# Designing a minibinder for a Thermoplasmata oxidoreductase molybdopterin-binding domain-containing protein

Target sequence: MNKKEAIVSAVAFFLLATGITSNAYLHLRHIEKGDYISIGNEKVYIDDIFETCGIMTFEVNEKGVMKNYTGALLSDIINMSHIENPQEHKYVIIASDGYQKTVEWKDMMNGIITEEKRIIFPNLPRAFWIRDVIKIEVM

Starting binder: QEEELTDDELDAIYDYLLANGPDPADEPNRREWAAQLRRLGLPDALYPDALHYVRNRRQDEQEEQAEQEAQ

Predicted structure:
Amino acid sequence: MNKKEAIVSAVAFFLLATGITSNAYLHLRHIEKGDYISIGNEKVYIDDIFETCGIMTFEVNEKGVMKNYTGALLSDIINMSHIENPQEHKYVIIASDGYQKTVEWKDMMNGIITEEKRIIFPNLPRAFWIRDVIKIEVM
Amino acid sequence: QEEELTDDELDAIYDYLLANGPDPADEPNRREWAAQLRRLGLPDALYPDALHYVRNRRQDEQEEQAEQEAQ
């Protein structure tokens, strides 16, 4: 193999390797874990939440009818998100329509998120129970 | 100086809107809901909380009714 043939072969190999790497990267980007919420700057996937966090059921009296709400503990979700000193922060829960409420760490210790991304706080007024949660900001 | 509506107040607002206004779960009716809340004397700062609760409660009731009818 002469010098020019070796150079052409190296360039062709490099172009093939670049193409294969780019294609593999694009393919991996299409593998999504599904639904998530944003906590600070992290995506926290619902499937991961329900695999790793403590699950609780709250029984709530709604006008004489007992209803059960089952979900993952919000304190465990915050701990997944690598937030330093979580007890020293306030948390803004934000819904897809822009509705939001600010709560404290003690409230997060007594709240859950359902698989449908609804947050339930049994010890807070129902205005704090938020459907379609997309984000939790850390203050 | 933050005011919060109690569950009893939220339920009273819901019952009022259900009796005197269009369907609280129907999004196009929000302007009419705000007018009714103003007639109740609710401070403007509490409108989002009240409307949020009323919408969610009505949706919960509609979902429960749909489940019962599907059986």

All structures and binding effects here are computed rather than measured, so they may be mistaken.

## Variant 1

Q: The starting binder is the first template, the best design so far on which replacements are made. What happens with E4Q in its opening loop, D15W in helix 1 and Y53K in helix 3?

A: Computed binding drops sharply, and the template stays. Binder E4 normally forms a salt bridge with target K101 and rests against F128, Y53 lies against target R126, and D15 only grazes target K63. The variant cannot be placed reliably. Removing an acid and putting a lysine beside an arginine could both hurt, but their effects cannot be separated.

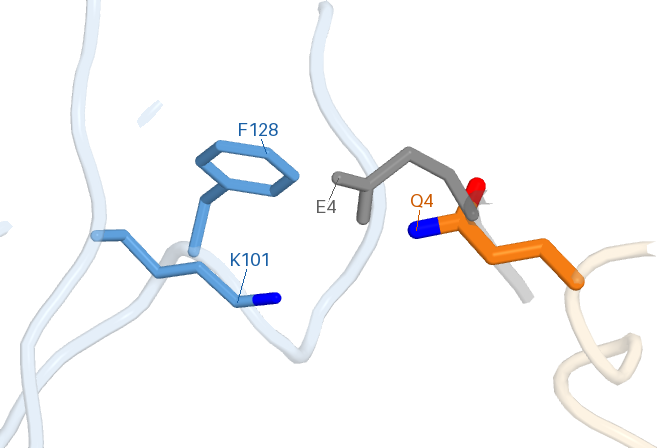
E4Q is shown near target K101 and F128, with the old side chain gray, the new one orange and target residues blue. Here and below, any dashes link polar atoms that lie close in one sampled model; the description keeps to bonds found in a majority of the models.

## Variant 2

Q: How does the binder fare with L10I and D15E, both in helix 1?

A: It is far less likely to bind, by the model, and is set aside. Template L10 nestles against target R126 and A127, while D15 is peripheral. The variant has no dependable placement, but isoleucine branches closer to the backbone than leucine and may fit that surface poorly.

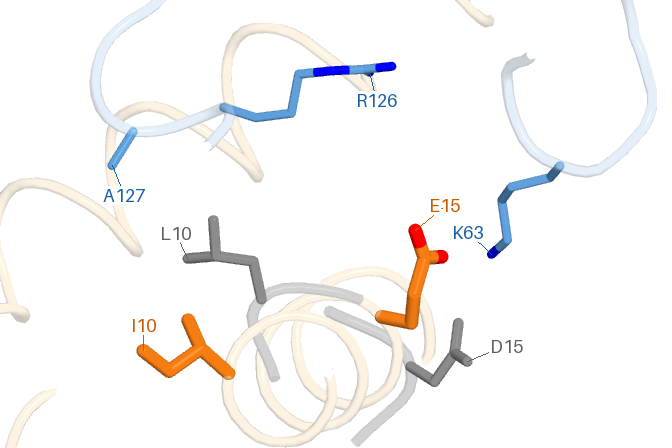
L10I and D15E are laid onto the earlier design's pose, with target K63, R126 and A127.

## Variant 3

Q: What follows from D7N in helix 1 and Q68R near the end of helix 3?

A: The modelled interaction gets stronger, and this becomes the template. Binder N7 keeps the aspartate's packing on target R126 and its hydrogen bond to that residue's backbone, so these contacts apparently need no charge. Position 68 makes no lasting contact before or after. Binder Q59 now leans on target R131, though the contacts do not reveal which replacement helps.

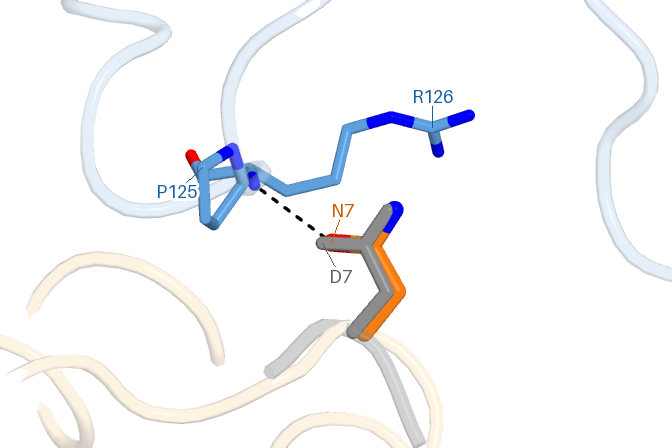
D7N is shown beside target P125 and R126.

## Variant 4

Q: What do E4L in the opening loop, N7E in helix 1 and N56Q in helix 3 do together?

A: They are predicted to be very damaging and are dropped. Binder L4 loses the contacts with target K101 and F128, and both E7 and L10 lose hold of target R126. Binder N56 touches target R131 and hydrogen-bonds to the W129 backbone, whereas the longer Q56 bonds to R118 and the backbones of R126 and W129. These and new salt bridges elsewhere apparently cannot offset the loosened start of the chain.

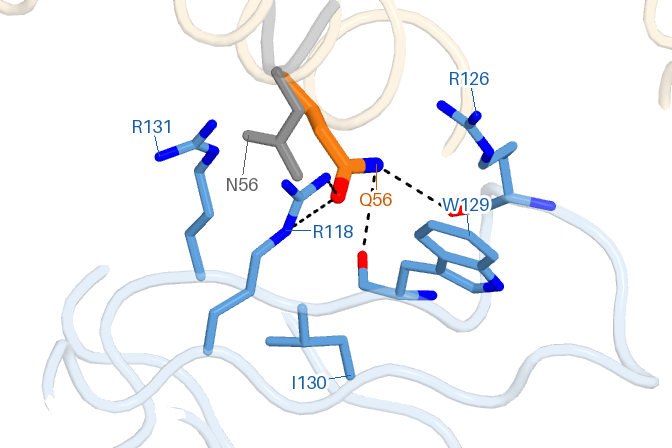
N56Q is shown among target R118, R126, W129, I130 and R131.

## Variant 5

Q: What is the effect of H52V and R57Y in helix 3?

A: Computed binding falls steeply, so neither is kept. Template H52 fits against target Y99, A127 and I130 and hydrogen-bonds to the W129 backbone. Valine has neither its reach nor its polar ring. R57Y removes a positive charge near target K63, which looks helpful in principle, so H52V is the likelier culprit, though the variant's position on the target is uncertain.

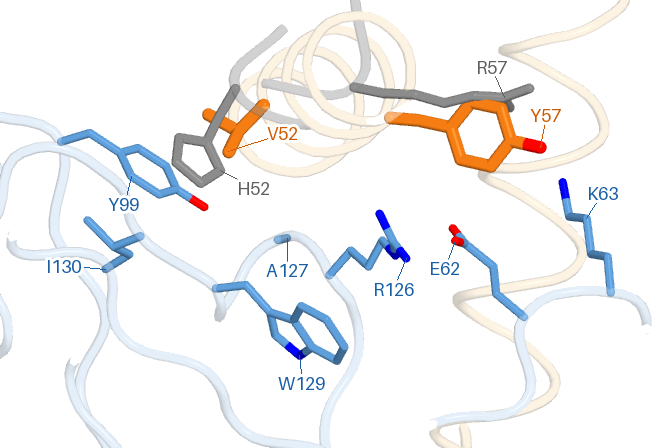
H52V and R57Y are shown with target residues including K63, Y99, A127, W129 and I130.

## Variant 6

Q: How do V54A and N56S, two smaller side chains in helix 3, affect the design?

A: Computed binding goes up, and both enter the template. Binder S56 hydrogen-bonds to target R118, replacing the asparagine's contacts with W129 and R131, and binder L10 picks up contact with target A127. A small hydroxyl may suit the space among these arginines. Position 54 has no sustained target contact either way, but an indirect contribution remains possible.

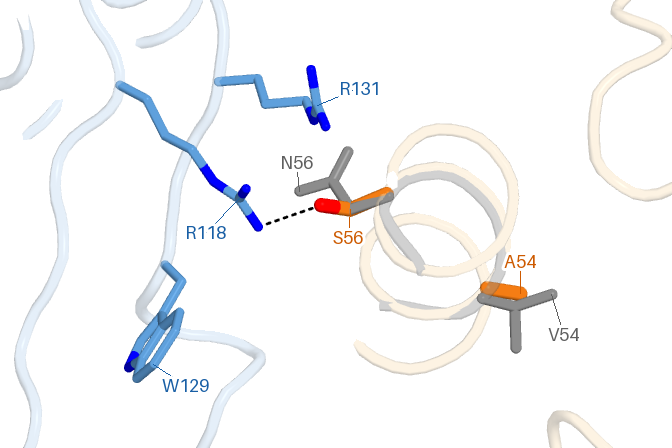
N56S and V54A are shown with target R118, W129 and R131.

## Variant 7

Q: What comes of Y53D, Q59E and E64Q, all in helix 3?

A: The modelled interaction gets much weaker, and the template is unchanged. Binder D53 and E59 do form salt bridges, with target R126 and R131 respectively. However, the tyrosine's packing on R126 disappears, Q64 gives up the salt bridge to target K67, and binder R57 ends up near the like-charged R126. New charge pairs seem a poor trade for what is lost.

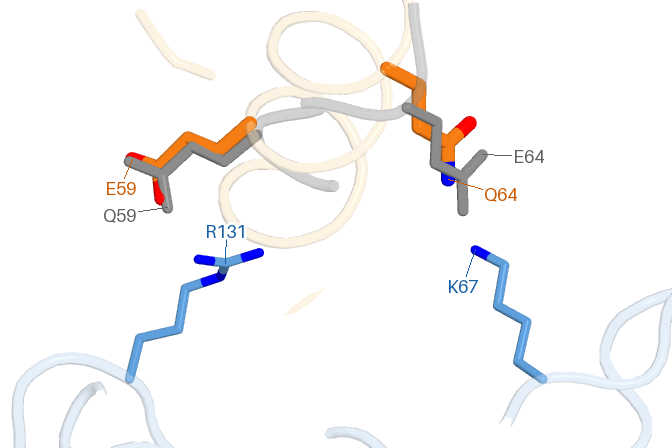
Q59E and E64Q are shown with target K67 and R131.

## Variant 8

Q: What happens with L10M in helix 1 and D60F in helix 3?

A: The pair is predicted to be highly damaging and is discarded. Template D60 forms salt bridges with target R118 and R131, which an uncharged phenylalanine cannot do. Methionine also changes the shape offered to target R126 and A127. No trustworthy complex emerges, and either replacement could be responsible.

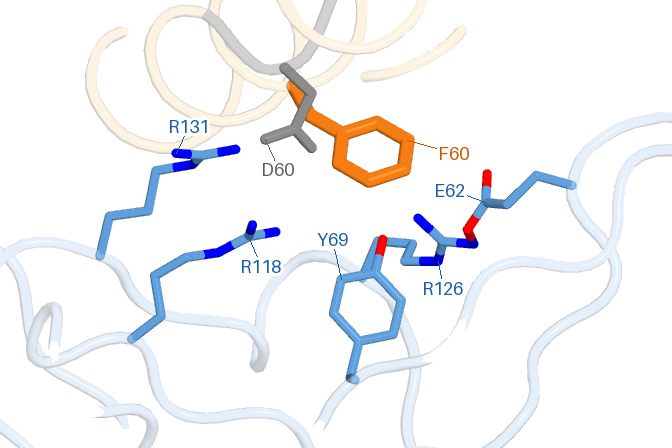
D60F is shown near target E62, Y69, R118, R126 and R131.

## Variant 9

Q: Where do P48V and Q59D in helix 3 take the design?

A: Computed binding goes down, and the template stands. Binder V48 sits more fully against target Y99 than the proline does, but the short D59 only brushes target R131, where glutamine packs. Lost reach at 59 may outweigh the added contact, or the proline may matter for the shape of helix 3.

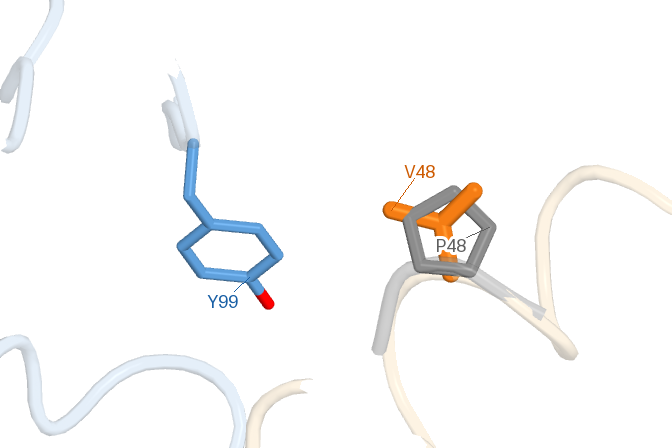
P48V is shown beside target Y99.

## Variant 10

Q: What about P28S in a loop, with Q59R and Q62V in helix 3?

A: They are predicted to be tolerated, with about the same binding, and are not adopted. Binder R59 still lies along target R131 and adds a salt bridge to D132, while binder S56 gains a hydrogen bond to R131. Repulsion between the two arginines may cancel the benefit. Alternatively, the replacements at 28 and 62, which make no lasting target contact, may carry a cost.

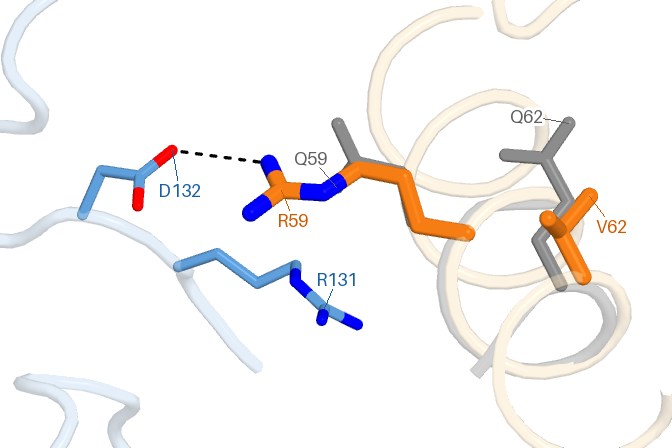
Q59R and Q62V are shown with target R131 and D132.

## Variant 11

Q: How does the model respond to L5R in the opening loop and D60E in helix 3?

A: It finds binding far less likely, so both are left behind. Template L5 only skims target P125, whereas D60 pairs with target R118 and R131. Glutamate keeps the charge but may be too long for that arrangement. With no reliable bound structure, harm from the added positive charge at 5 cannot be excluded.

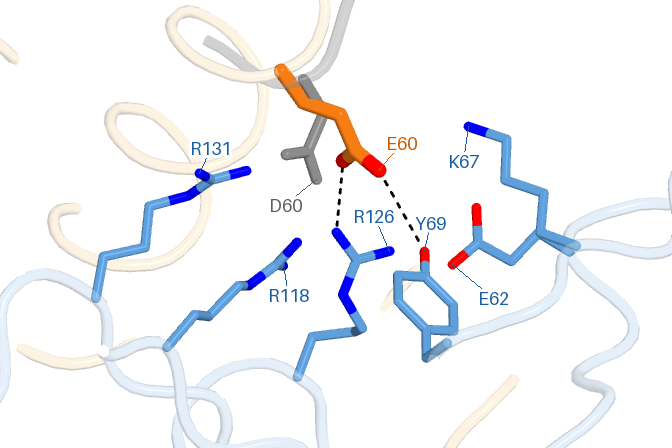
D60E is shown with nearby target residues, including R118, R126 and R131.

## Variant 12

Q: What results from L10A in helix 1 and D49E in helix 3?

A: The modelled interaction weakens greatly, and the variant is rejected. Template D49 hydrogen-bonds to target Y99, pairs with K101 and touches A127, which L10 also contacts. Lengthening the acid while trimming the leucine plausibly spoils this shared patch, although the model cannot settle on a placement.

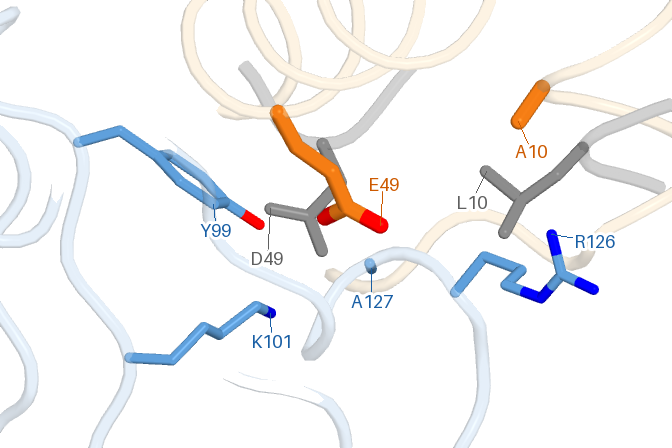
D49E and L10A are shown with target Y99, K101, R126 and A127.

## Variant 13

Q: What if N7D restores the original residue in helix 1 while H52N alters helix 3?

A: Computed binding declines, and the template is retained. Binder D7 holds target R126 just as N7 does. Binder N52 keeps contact with target Y99 but loses A127, I130 and the hydrogen bond to W129. The missing histidine ring is the most visible explanation, though reversing D7N may contribute.

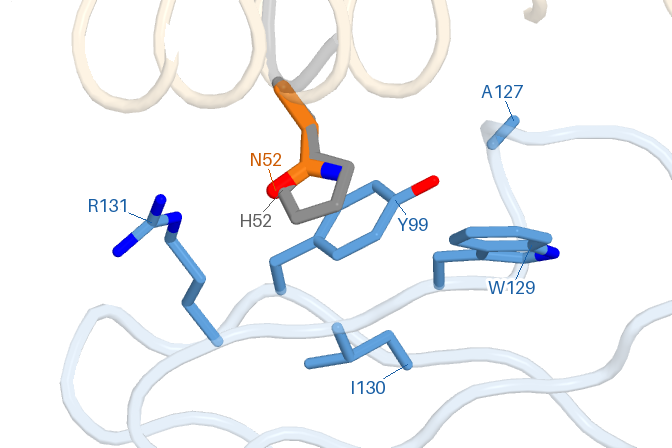
H52N is shown with target Y99, A127, W129, I130 and R131.

## Variant 14

Q: How does L10F in helix 1 work out alongside D60E and E64D in helix 3?

A: By the model, the variant is much less likely to bind, and it goes no further. Its placement is unresolved. Phenylalanine may crowd target R126 and A127, a longer acid at 60 may misalign with target R118 and R131, and a shorter one at 64 may fall short of target K67. Preserving hydrophobicity and charge is apparently not enough.

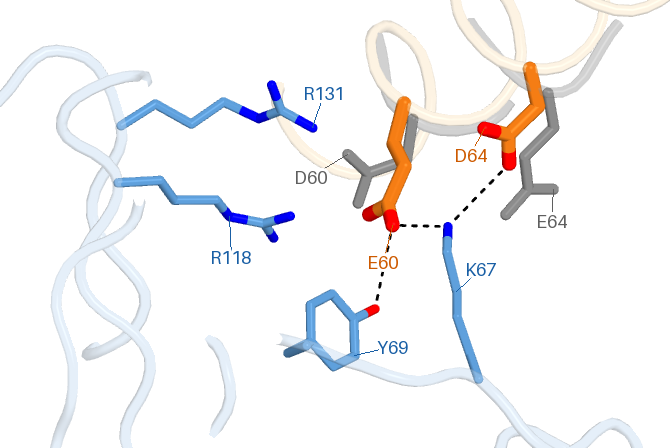
D60E and E64D are shown with target K67, Y69, R118 and R131.

## Variant 15

Q: What do E27P in a loop, A35R in helix 2 and Q59R in helix 3 bring?

A: They are predicted to be advantageous and form the new template. As in variant 10, binder R59 lies along target R131 and pairs with D132, and binder S56 bonds to R131. Binder D49 loses its hydrogen bond to target Y99. Positions 27 and 35 have no lasting target contact, yet the contrast with variant 10 suggests that the accompanying replacements matter, perhaps through the binder's fold.

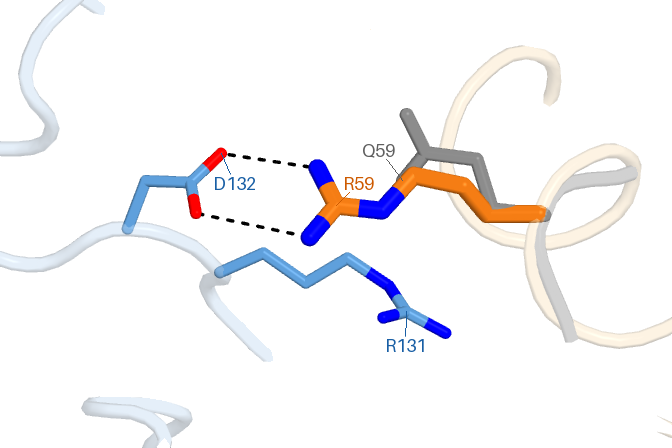
Q59R is shown with target R131 and D132.

## Variant 16

Q: What is the outcome of L5A in the opening loop with D60E and E63K in helix 3?

A: Computed binding goes far down, and the template is kept. The variant has no credible placement. L5A removes only a marginal contact, but E63K turns a salt-bridge partner of target R131 into a like charge. D60E again appears in a predicted loss, supporting a preference for aspartate, although it is never tested alone.

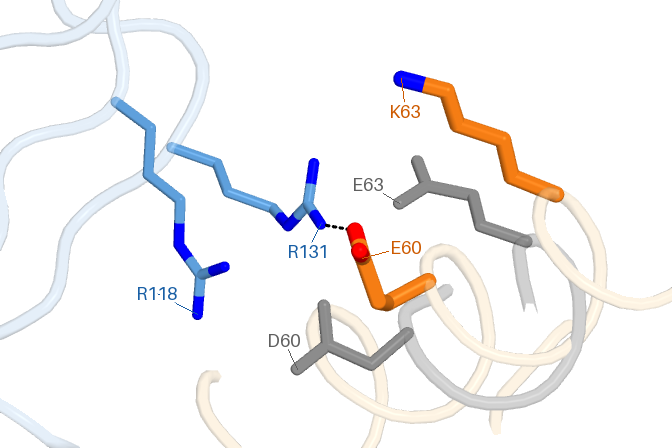
D60E and E63K are shown with target R118 and R131.

## The resulting design

Variant 15 is the best overall, with a confidently modelled interface and much stronger predicted binding than the starting binder. It carries D7N, E27P, A35R, V54A, N56S, Q59R and Q68R.

Final binder: QEEELTNDELDAIYDYLLANGPDPADPPNRREWARQLRRLGLPDALYPDALHYARSRRRDEQEEQAEREAQ

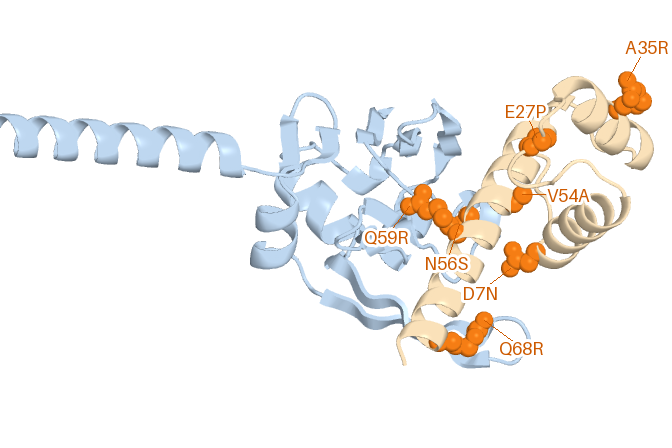
The final complex is shown with the target pale blue, the binder pale orange and side chains that differ from the start as orange spheres.

## What this target wants from a binder

The predictions favor acids facing the target's basic residues: binder E4 and D49 at K101, D60 at R118 and R131, E63 at R131, and E64 at K67. Binder D11 also pairs with target K63, and binder R55 with target D97.

They also favor close-fitting side chains along target R126 to I130. Binder H52 supplies a ring that packs and hydrogen-bonds, L10 and Y53 rest on R126, and N7 bonds to its backbone. The best design has a small hydroxyl at 56 for target R118 and R131, and a long arginine at 59 that reaches target D132.

The predictions argue against replacing L10, shrinking H52, putting a charge at 53, or removing or resizing the acids at 4, 49, 60, 63 and 64. Since every variant combines replacements, these preferences are inferences, best supported where the pattern repeats, as at 10, 52 and 60.